# Designing a minibinder for an FHA domain-containing protein

The target is an FHA domain-containing protein from Hymenolepididae.

Target sequence: MTTLFLMWEGDLDNSRLYQFDPTRRVGRIHRPLLMQMKAKENIIKIGRHDSCEHLSYGLESCFVQSLVSPLHATIRRIESGVFELEDHSTNGTYVNYQRVNGKTVLKDGDTVCFGHLDAVFISPGDQVAPYSYDLKYSVTITSKDDAI

Starting binder: SLSVDEMEKLAEILDRLDNPVEFARLMLQQARKDPEFYRRMKRAVEERDYEAAVALIREVERKTGVKVIEGMTPREAYLLFVFLYIQVKRALQ

Predicted complex (target, then binder):
């Protein structure tokens, strides 16, 4: 049975700083450092809602409460070794710095970012430049041998 | 690279620690000051050297007064060290 991990890979130097706009001060950030889809699980929900793996990224300088939606993204095991991310967010989910358009299959070694400060200027499917961001994760997909 | 069981154990360790990201910053600061420190980190991971990994963490603990591996086995400290190394390596790129 294969499993999926997301390991935090945010920018240590700028993990809570704005990308490029000093007037957008970062508020409270919450993120797990290592998320796992266990072998018996078929879905991870990611977002601010109580039923999710909790992520949040608050903004202090505007009415926007967080870059992370209540249900931001789901990752589903659609078959052994194949994991599909679906974006449900306002501010996007970015796989290898491309904004997800609906759904995408994750691969081992992919980089996933949950949100972008300039999401209003980015269309689904657009490639963006790599950016410093606290809610950035690497994907690990690996096998766990059965004990038969 | 870590096995599934090692990754699961690392997740448990990271959940218990107060601020592992802050300690990663301290490790990064040391690696920037002393390129040999970074080379020792890389070698410790490549060789899966538990004693070297513990020694490197303790060196930073002594310099900063921040304790992170108290009460850990050498294996647990090594798993945390791999996380710290990954963060430092990415920050130096």
């Amino acid at each position: 049975m294969t499993t999926l991990f997301l390991m935090w890979e945010g920018d240590l130097d700028n993990s809570r700083l704005y990308q490029f706009d000093p007037t957008r001060r970062v508020g409270r950030i919450h993120r797990p450092l290592l998320m796992q889809m266990k072998a018996k699980e078929n879905i991870i929900k990611i977002g601010r809602h109580d039923s999710c793996e909790h992520l949040s990224y608050g903004l202090e300088s505007c009415f926007v409460q967080s870059l992370v939606s209540p249900l931001h993204a789901t990752i589903r095991r659609i078959e052994s070794g194949v994991f599909e991310l679906e974006d449900h967010s306002t501010n996007g989910t970015y796989v290898n710095y491309q904004r997800v358009n609906g759904k995408t299959v994750l691969k081992d070694g992919d980089t996933v970012c949950f949100g972008h400060l300039d999401a209003v200027f980015i269309s689904p499917g657009d490639q963006v430049a790599p950016y410093s961001y606290d809610l950035k994760y690497s994907v690990t997909i690996t096998s766990k041998d059965d004990a038969i | 690279s870590l096995s599934v069981d090692e990754m699961e154990k690392l997740a448990e360790i990271l959940d218990r620690l107060d601020n592992p990201v802050e300690f990663a910053r301290l490790m990064l600061q040391q690696a920037r000051k002393d390129p040999e420190f970074y080379r020792r980190m890389k070698r410790a991971v490549e060789e899966r050297d538990y004693e070297a990994a513990v020694a490197l963490i303790r060196e930073v603990e002594r310099k900063t007064g921040v304790k992170v591996i108290e009460g850990m086995t050498p294996r647990e400290a090594y798993l945390l060290f791999v996380f710290l190394y990954i963060q430092v390596k990415r920050a130096l790129q």

All structures and binding effects described here come from computation rather than from measurement.

## Contacts along the target's strands and loops

Q: What happens when the starting binder receives Phe83→Leu/Arg90→His, both in helix 5?

A: The pair is predicted to impair binding. Leu83 keeps its contact with target Met7 and adds target Leu33. However, Arg90 forms a salt bridge with target Glu9, whereas the shorter, mostly neutral histidine only grazes that loop. Binder Glu8 also loses its hydrogen bond to target Gln36. These polar losses may outweigh the added packing, and the starting design remains the current lead.

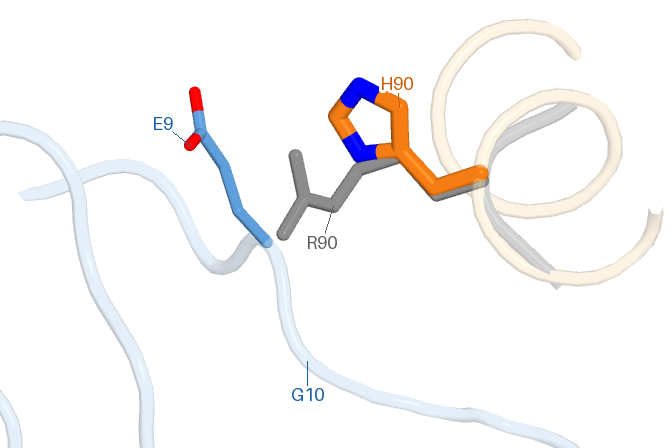
Arg90→His near target Glu9 and Gly10, with the old binder overlaid on the new pose, the old side chain gray, the new one orange and target residues blue. Dashes in these pictures mark polar contacts in a single prediction; the text counts only contacts that most of the models share.

Q: How does Val4→Met/Arg90→Lys compare?

A: Predicted affinity is about the same, so neither replacement is kept. In helix 1, Met4 retains valine's contacts with target Phe5 and Lys144 and also reaches Thr3 and Thr142. Lys90 preserves the salt bridge to target Glu9, suggesting that another long, positive side chain can stand in for arginine.

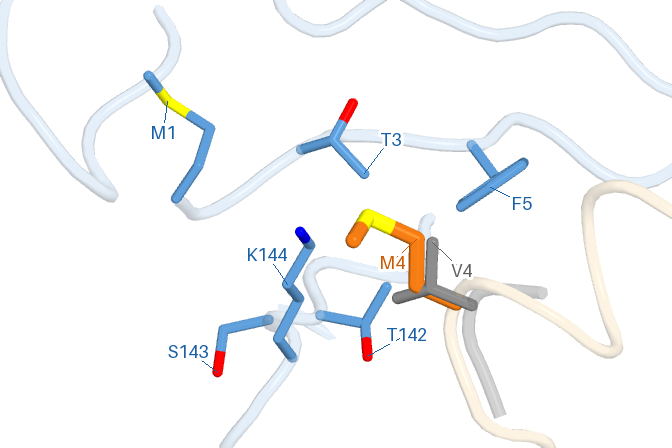
Val4→Met with target Thr3, Phe5, Thr142 and Lys144.

Q: What about exchanging hydrophobic residues in helix 1, with Met7→Leu/Leu14→Met?

A: The modelled interaction gets weaker. The binder's Met7 lies against target Phe5, Met7 and Leu34, but leucine reaches only Phe5. Position 14 touches target Leu33 either way. The likelier cause is therefore position 7, where a flexible, unbranched chain seems to cover more of the strands' hydrophobic surface.

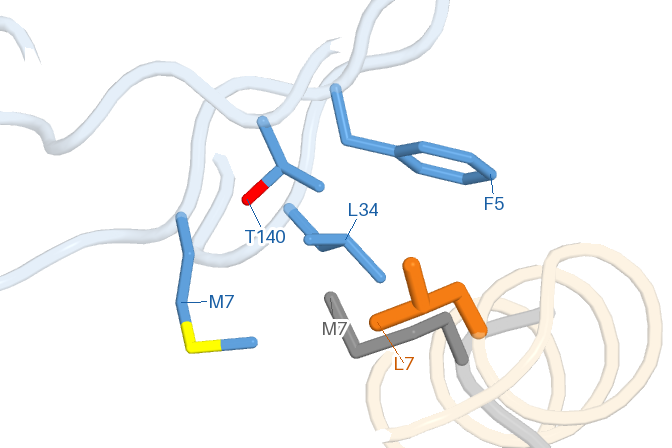
Binder Met7→Leu with target Phe5, Met7 and Leu34.

Q: How does the binder respond to Val4→Asp/Arg90→His?

A: Predicted affinity falls sharply. Asp4 makes hydrogen bonds to target Thr3 and Thr142 but gives up valine's packing on Phe5 and Lys144, and binder Leu10 loses target Leu34. His90 makes a hydrogen bond to target Glu9 in place of the salt bridge. The new bonds probably cannot repay the loss of both hydrophobic packing and a charge pair.

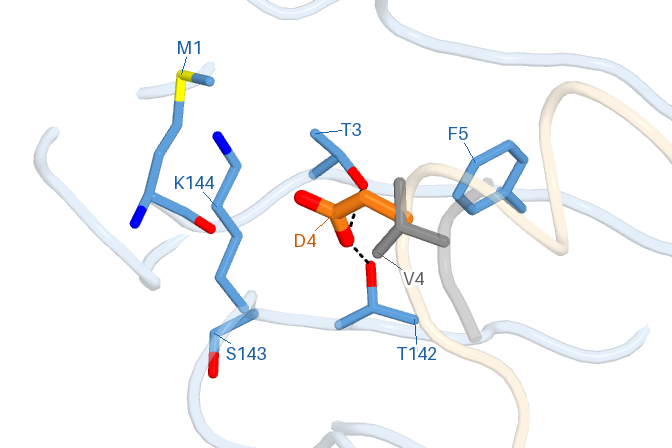
Val4→Asp with target Thr3, Phe5, Thr142 and Lys144.

Q: What follows from Arg32→Trp/Ile86→Thr, in helices 2 and 5?

A: This variant is expected to reduce affinity greatly. Arg32 pairs with target Asp13, while tryptophan finds no steady partner. Thr86 still touches target Met7, as isoleucine does, and adds Glu9. The vanished salt bridge is the visible loss, but these contacts cannot establish which replacement causes so large a drop.

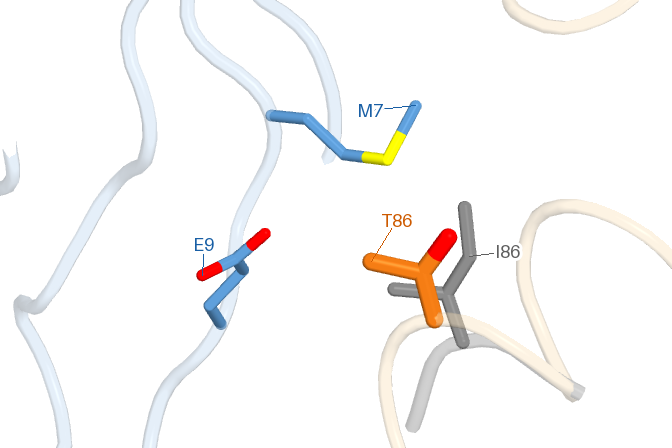
Ile86→Thr with target Met7 and Glu9.

## Helix 1 and its surroundings

Q: What does Ser3→Asn/Ala11→Lys do?

A: It is predicted to improve binding, and this variant becomes the current lead. Just before helix 1, Asn3 brushes target Thr142, where serine has no steady contact. Lys11 rests on target Leu34 as alanine does, perhaps offering more surface through its long hydrocarbon stem. Nearby, binder Val4 trades target Phe5 for Ser143, and binder Met7 gains target Thr140. The helix may sit more favorably, though neither replacement can take the credit alone.

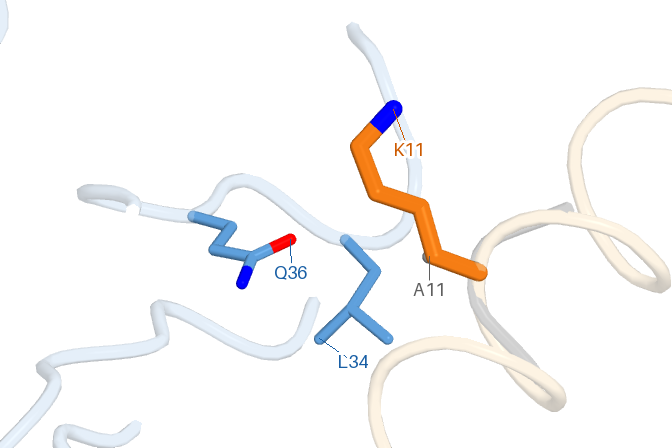
Ala11→Lys with target Leu34 and Gln36.

Q: Starting from this new lead, what is the effect of Val4→Phe/Lys11→Ala?

A: The modelled interaction gets much weaker. Phe4 reaches target Met1 and Phe5 but loses valine's contacts with Thr142 and Ser143. Ala11 still touches target Leu34. A rigid ring may fit this site less well than valine or methionine, and removing the lysine may also undo some of the previous gain.

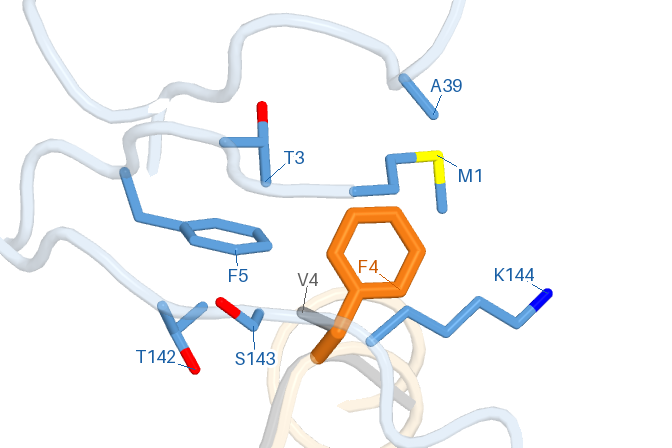
Val4→Phe with target Met1, Thr3, Phe5, Thr142, Ser143 and Lys144.

Q: Where does Asp5→His/Ile86→Ser leave the design?

A: Predicted affinity hardly moves, and the current lead stays. His5 loses aspartate's salt bridge to target Lys144. Ser86 only skims target Met7, whereas isoleucine lies against both Met7 and Glu9. Binder Arg90 gains a hydrogen bond to the backbone of target Gly10, which may compensate. Neither the bridge nor the bulk at position 86 appears essential.

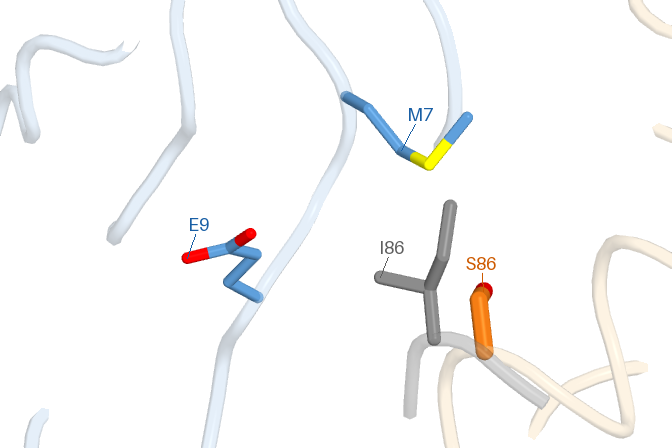
Ile86→Ser with target Met7 and Glu9.

Q: And Asp5→Glu/Lys11→Ile?

A: This variant scores level with the current lead in predicted binding and is not adopted. Despite keeping the charge, Glu5 makes no steady contact with target Lys144. Ile11 extends the packing from target Leu34 to Phe5 and Gln36, while binder Val4 loses target Thr142 and Ser143. Gains and losses may cancel, and position 11 does not seem to require a positive charge.

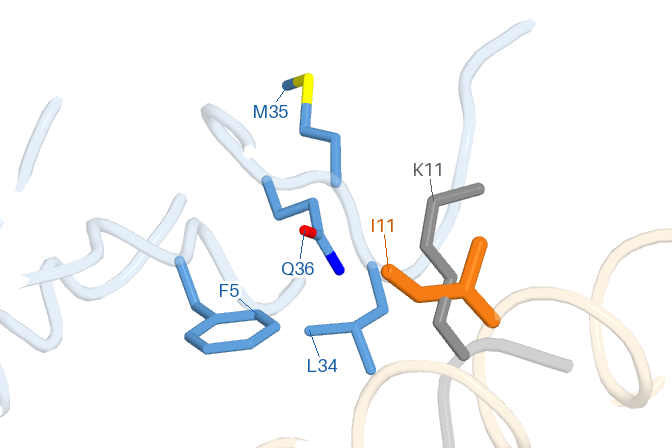
Lys11→Ile with target Phe5, Leu34 and Gln36.

## Helix 2 and the edges of the interface

Q: What comes of Arg25→Tyr/Phe83→Leu?

A: Predicted binding is essentially unchanged, although the binder shifts its pose. In helix 2, Arg25 lies against target Leu12 and donates a hydrogen bond to its backbone, whereas tyrosine rests on target Asp13 and Arg16. Leu83 adds target Leu33 to its Met7 contact, and the binder's first two residues form hydrogen bonds with target Ile148. One set of contacts seems to substitute for another, and the current lead stays.

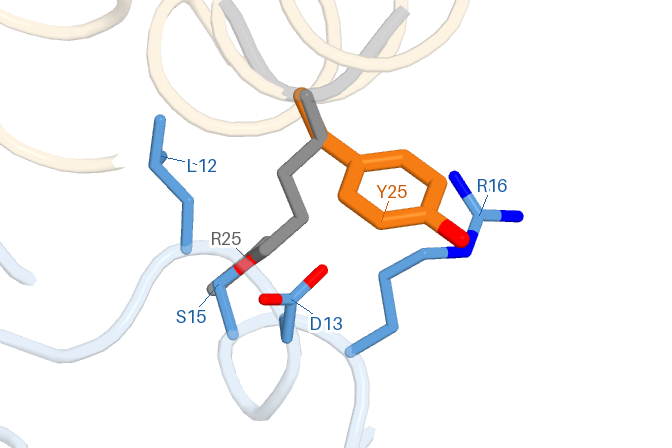
Arg25→Tyr with target Leu12, Asp13 and Arg16, the old binder overlaid on the new pose.

Q: How does Ala24→Asp/Ile86→Leu fare?

A: Predicted affinity falls. Asp24 touches target Leu12 just as alanine does, but now presses a charge against a hydrophobic side chain, probably at the cost of shedding water. Leu86 keeps target Met7 and loses Glu9. Since the variant with serine at 86 holds its ground with even less contact, the aspartate is the stronger suspect.

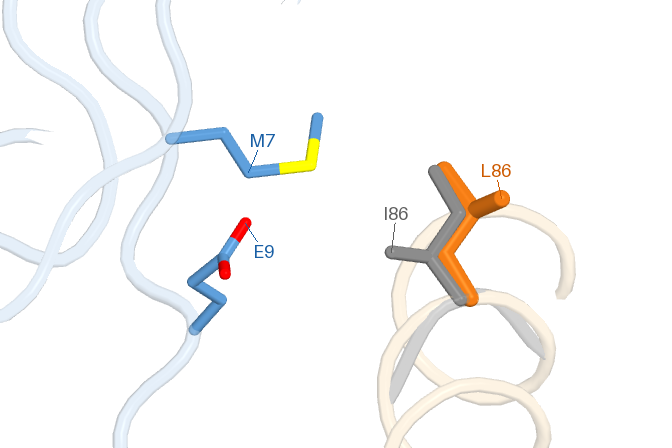
Ile86→Leu with target Met7 and Glu9.

Q: What is the result of Asn3→Asp/Arg32→Pro?

A: The modelled interaction is about as strong as before, so the current lead stands. Asp3 gives up asparagine's light touch on target Thr142, and Pro32 abandons the salt bridge to target Asp13. That bridge therefore looks dispensable, and its loss alone is unlikely to explain the steep predicted decline with Arg32→Trp/Ile86→Thr.

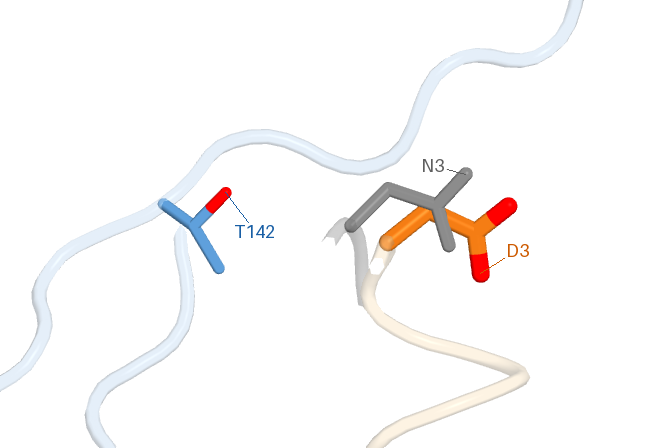
Asn3→Asp near target Thr142.

## Helix 5 and the surface around target Met7 and Trp8

Q: What does Val66→Glu/Phe83→Trp bring?

A: It is expected to enhance affinity, and both replacements carry forward into the current lead. Position 66, in a binder loop, has no steady target contact before or after. Trp83 spans target Met7 and Leu33, where phenylalanine touches only Met7, and binder Arg90 gains a hydrogen bond to the backbone of target Gly10. Leucine at 83 also reaches Leu33, so the broad ring may matter more than reach alone. An indirect contribution from Glu66 remains possible.

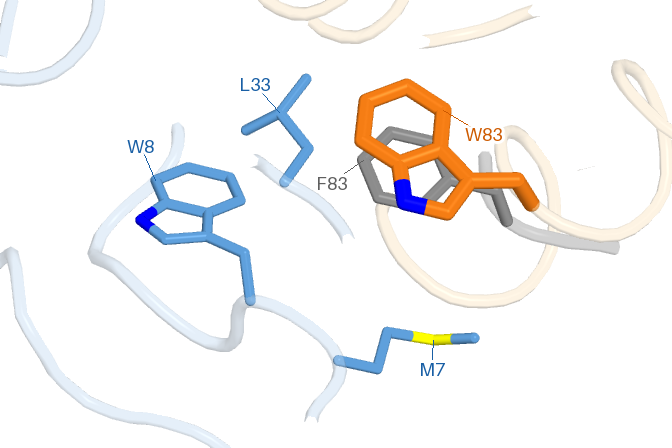
Phe83→Trp with target Met7, Trp8 and Leu33.

Q: With those in place, what does Asp18→Glu/Ile86→Lys do?

A: Predicted affinity holds steady, and the variant is not kept. Loop position 18 has no steady target contact with either acid. Lys86 lies against target Met7 as isoleucine does, presumably using its hydrocarbon stem. Binder Leu2 and Val4 gain backbone hydrogen bonds to target Thr142 and Ser143, respectively, without a clear benefit.

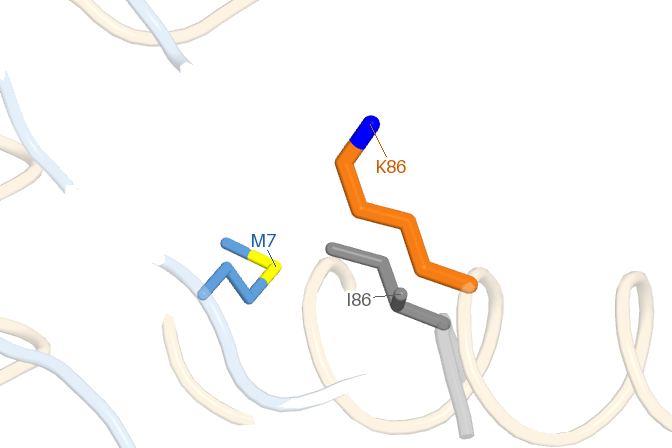
Ile86→Lys with target Met7.

Q: What about Gln87→Glu/Ala91→Ser, further along helix 5?

A: These replacements are predicted to impair binding. Gln87 both lies against target Trp8 and forms a hydrogen bond with its backbone. Glutamate keeps only the packing, plausibly because it lacks the amide's hydrogen bond donor. Ala91 sits against target Leu12, while the more polar serine only grazes Leu12 and Asp13. Either loss could contribute.

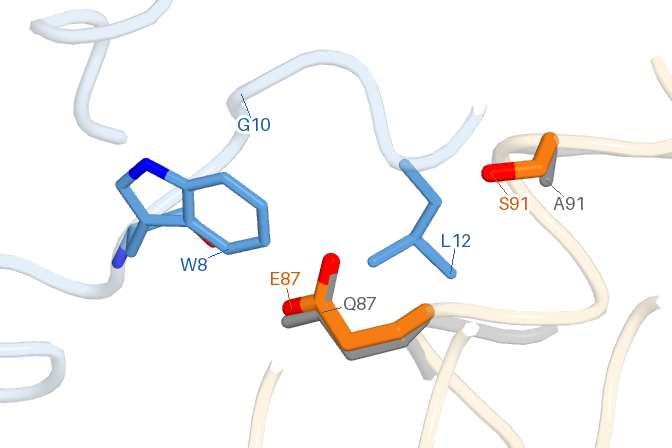
Gln87→Glu/Ala91→Ser with target Trp8, Gly10 and Leu12.

Q: How does Ile57→Val/Ile86→Lys compare with the current lead?

A: The two are about equal in predicted binding, and the current lead is retained. Position 57, in helix 4, makes no steady contact with the target as either residue. Lys86 again takes over isoleucine's contact with target Met7, and the same backbone bonds appear near the binder's amino terminus. This supports the idea that position 86 tolerates lysine.

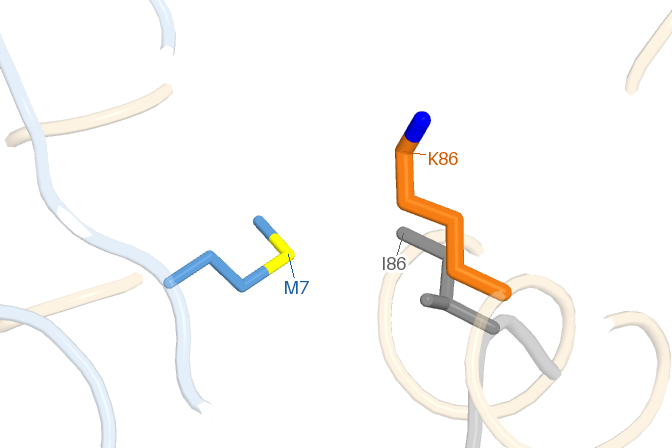
Ile86→Lys, from the variant that also carries Ile57→Val, with target Met7.

Q: What happens with Glu22→Gly/Trp83→Leu?

A: The variant scores below the current lead in predicted affinity. Leu83 touches target Met7 and Leu33 as tryptophan does, but offers less surface. Gly22 barely reaches target Leu17, where glutamate has no steady contact, and glycine may loosen helix 2. Binder Met7 also loses target Met7, and binder Glu8 loses target Gln36. The result fits a preference for tryptophan at 83 without isolating it.

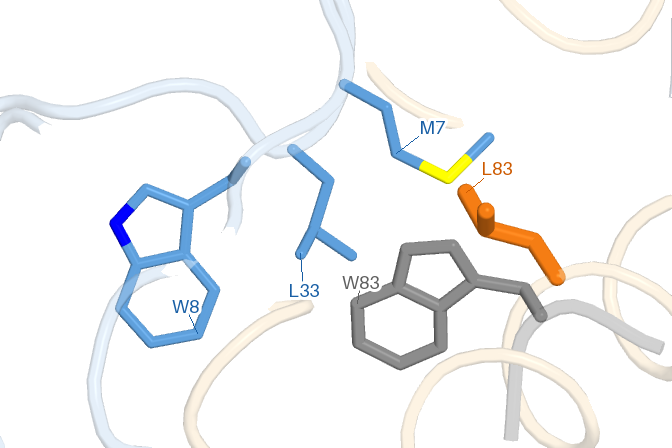
Trp83→Leu with target Met7, Trp8 and Leu33.

## The complete interface

The best design overall carries Ser3→Asn/Ala11→Lys/Val66→Glu/Phe83→Trp. It is predicted to bind far better than the starting design, and its interface is modelled with confidence.

Final binder: SLNVDEMEKLKEILDRLDNPVEFARLMLQQARKDPEFYRRMKRAVEERDYEAAVALIREVERKTGEKVIEGMTPREAYLLFVWLYIQVKRALQ

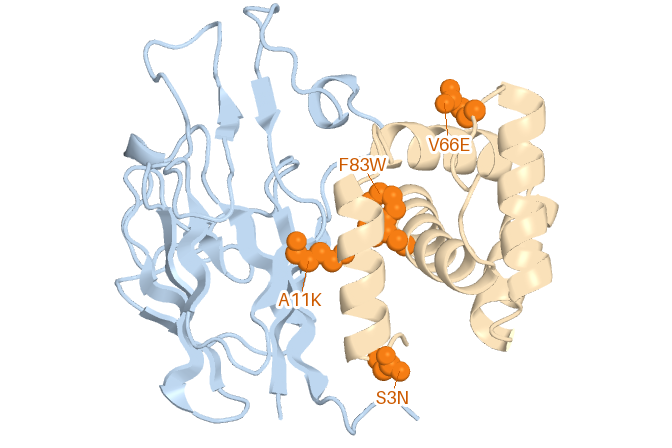
The final complex, with the target pale blue, the binder pale orange and side chains that differ from the start shown as orange spheres.

## What this target wants from a binder

The predictions favor hydrophobic coverage of target Phe5, Met7, Leu33 and Leu34. On the binder, that means valine or methionine at 4, flexible methionine at 7 and a broad tryptophan at 83, supported by Leu10, Leu14, Pro20 and Val21. Position 11 appears to suit a side chain with some hydrocarbon bulk, such as lysine or isoleucine. Around target Leu12, the favored design keeps small, nonpolar Ala24 and Ala91 alongside Leu28.

Among polar contacts, the predictions favor binder Gln87 bonding to the backbone of target Trp8, and a long, positive residue at 90 beside target Glu9 and Gly10. Binder Glu8 bonded to target Gln36 also features in the best design. The salt bridges from binder positions 5 and 32 look optional, and position 86 accepts serine or lysine as well as isoleucine.

The predictions argue against aspartate or phenylalanine at binder position 4, leucine at 7, aspartate at 24, histidine at 90, and the pairs Arg32→Trp/Ile86→Thr and Gln87→Glu/Ala91→Ser. Because every variant changes two residues, these preferences for individual positions remain inferences.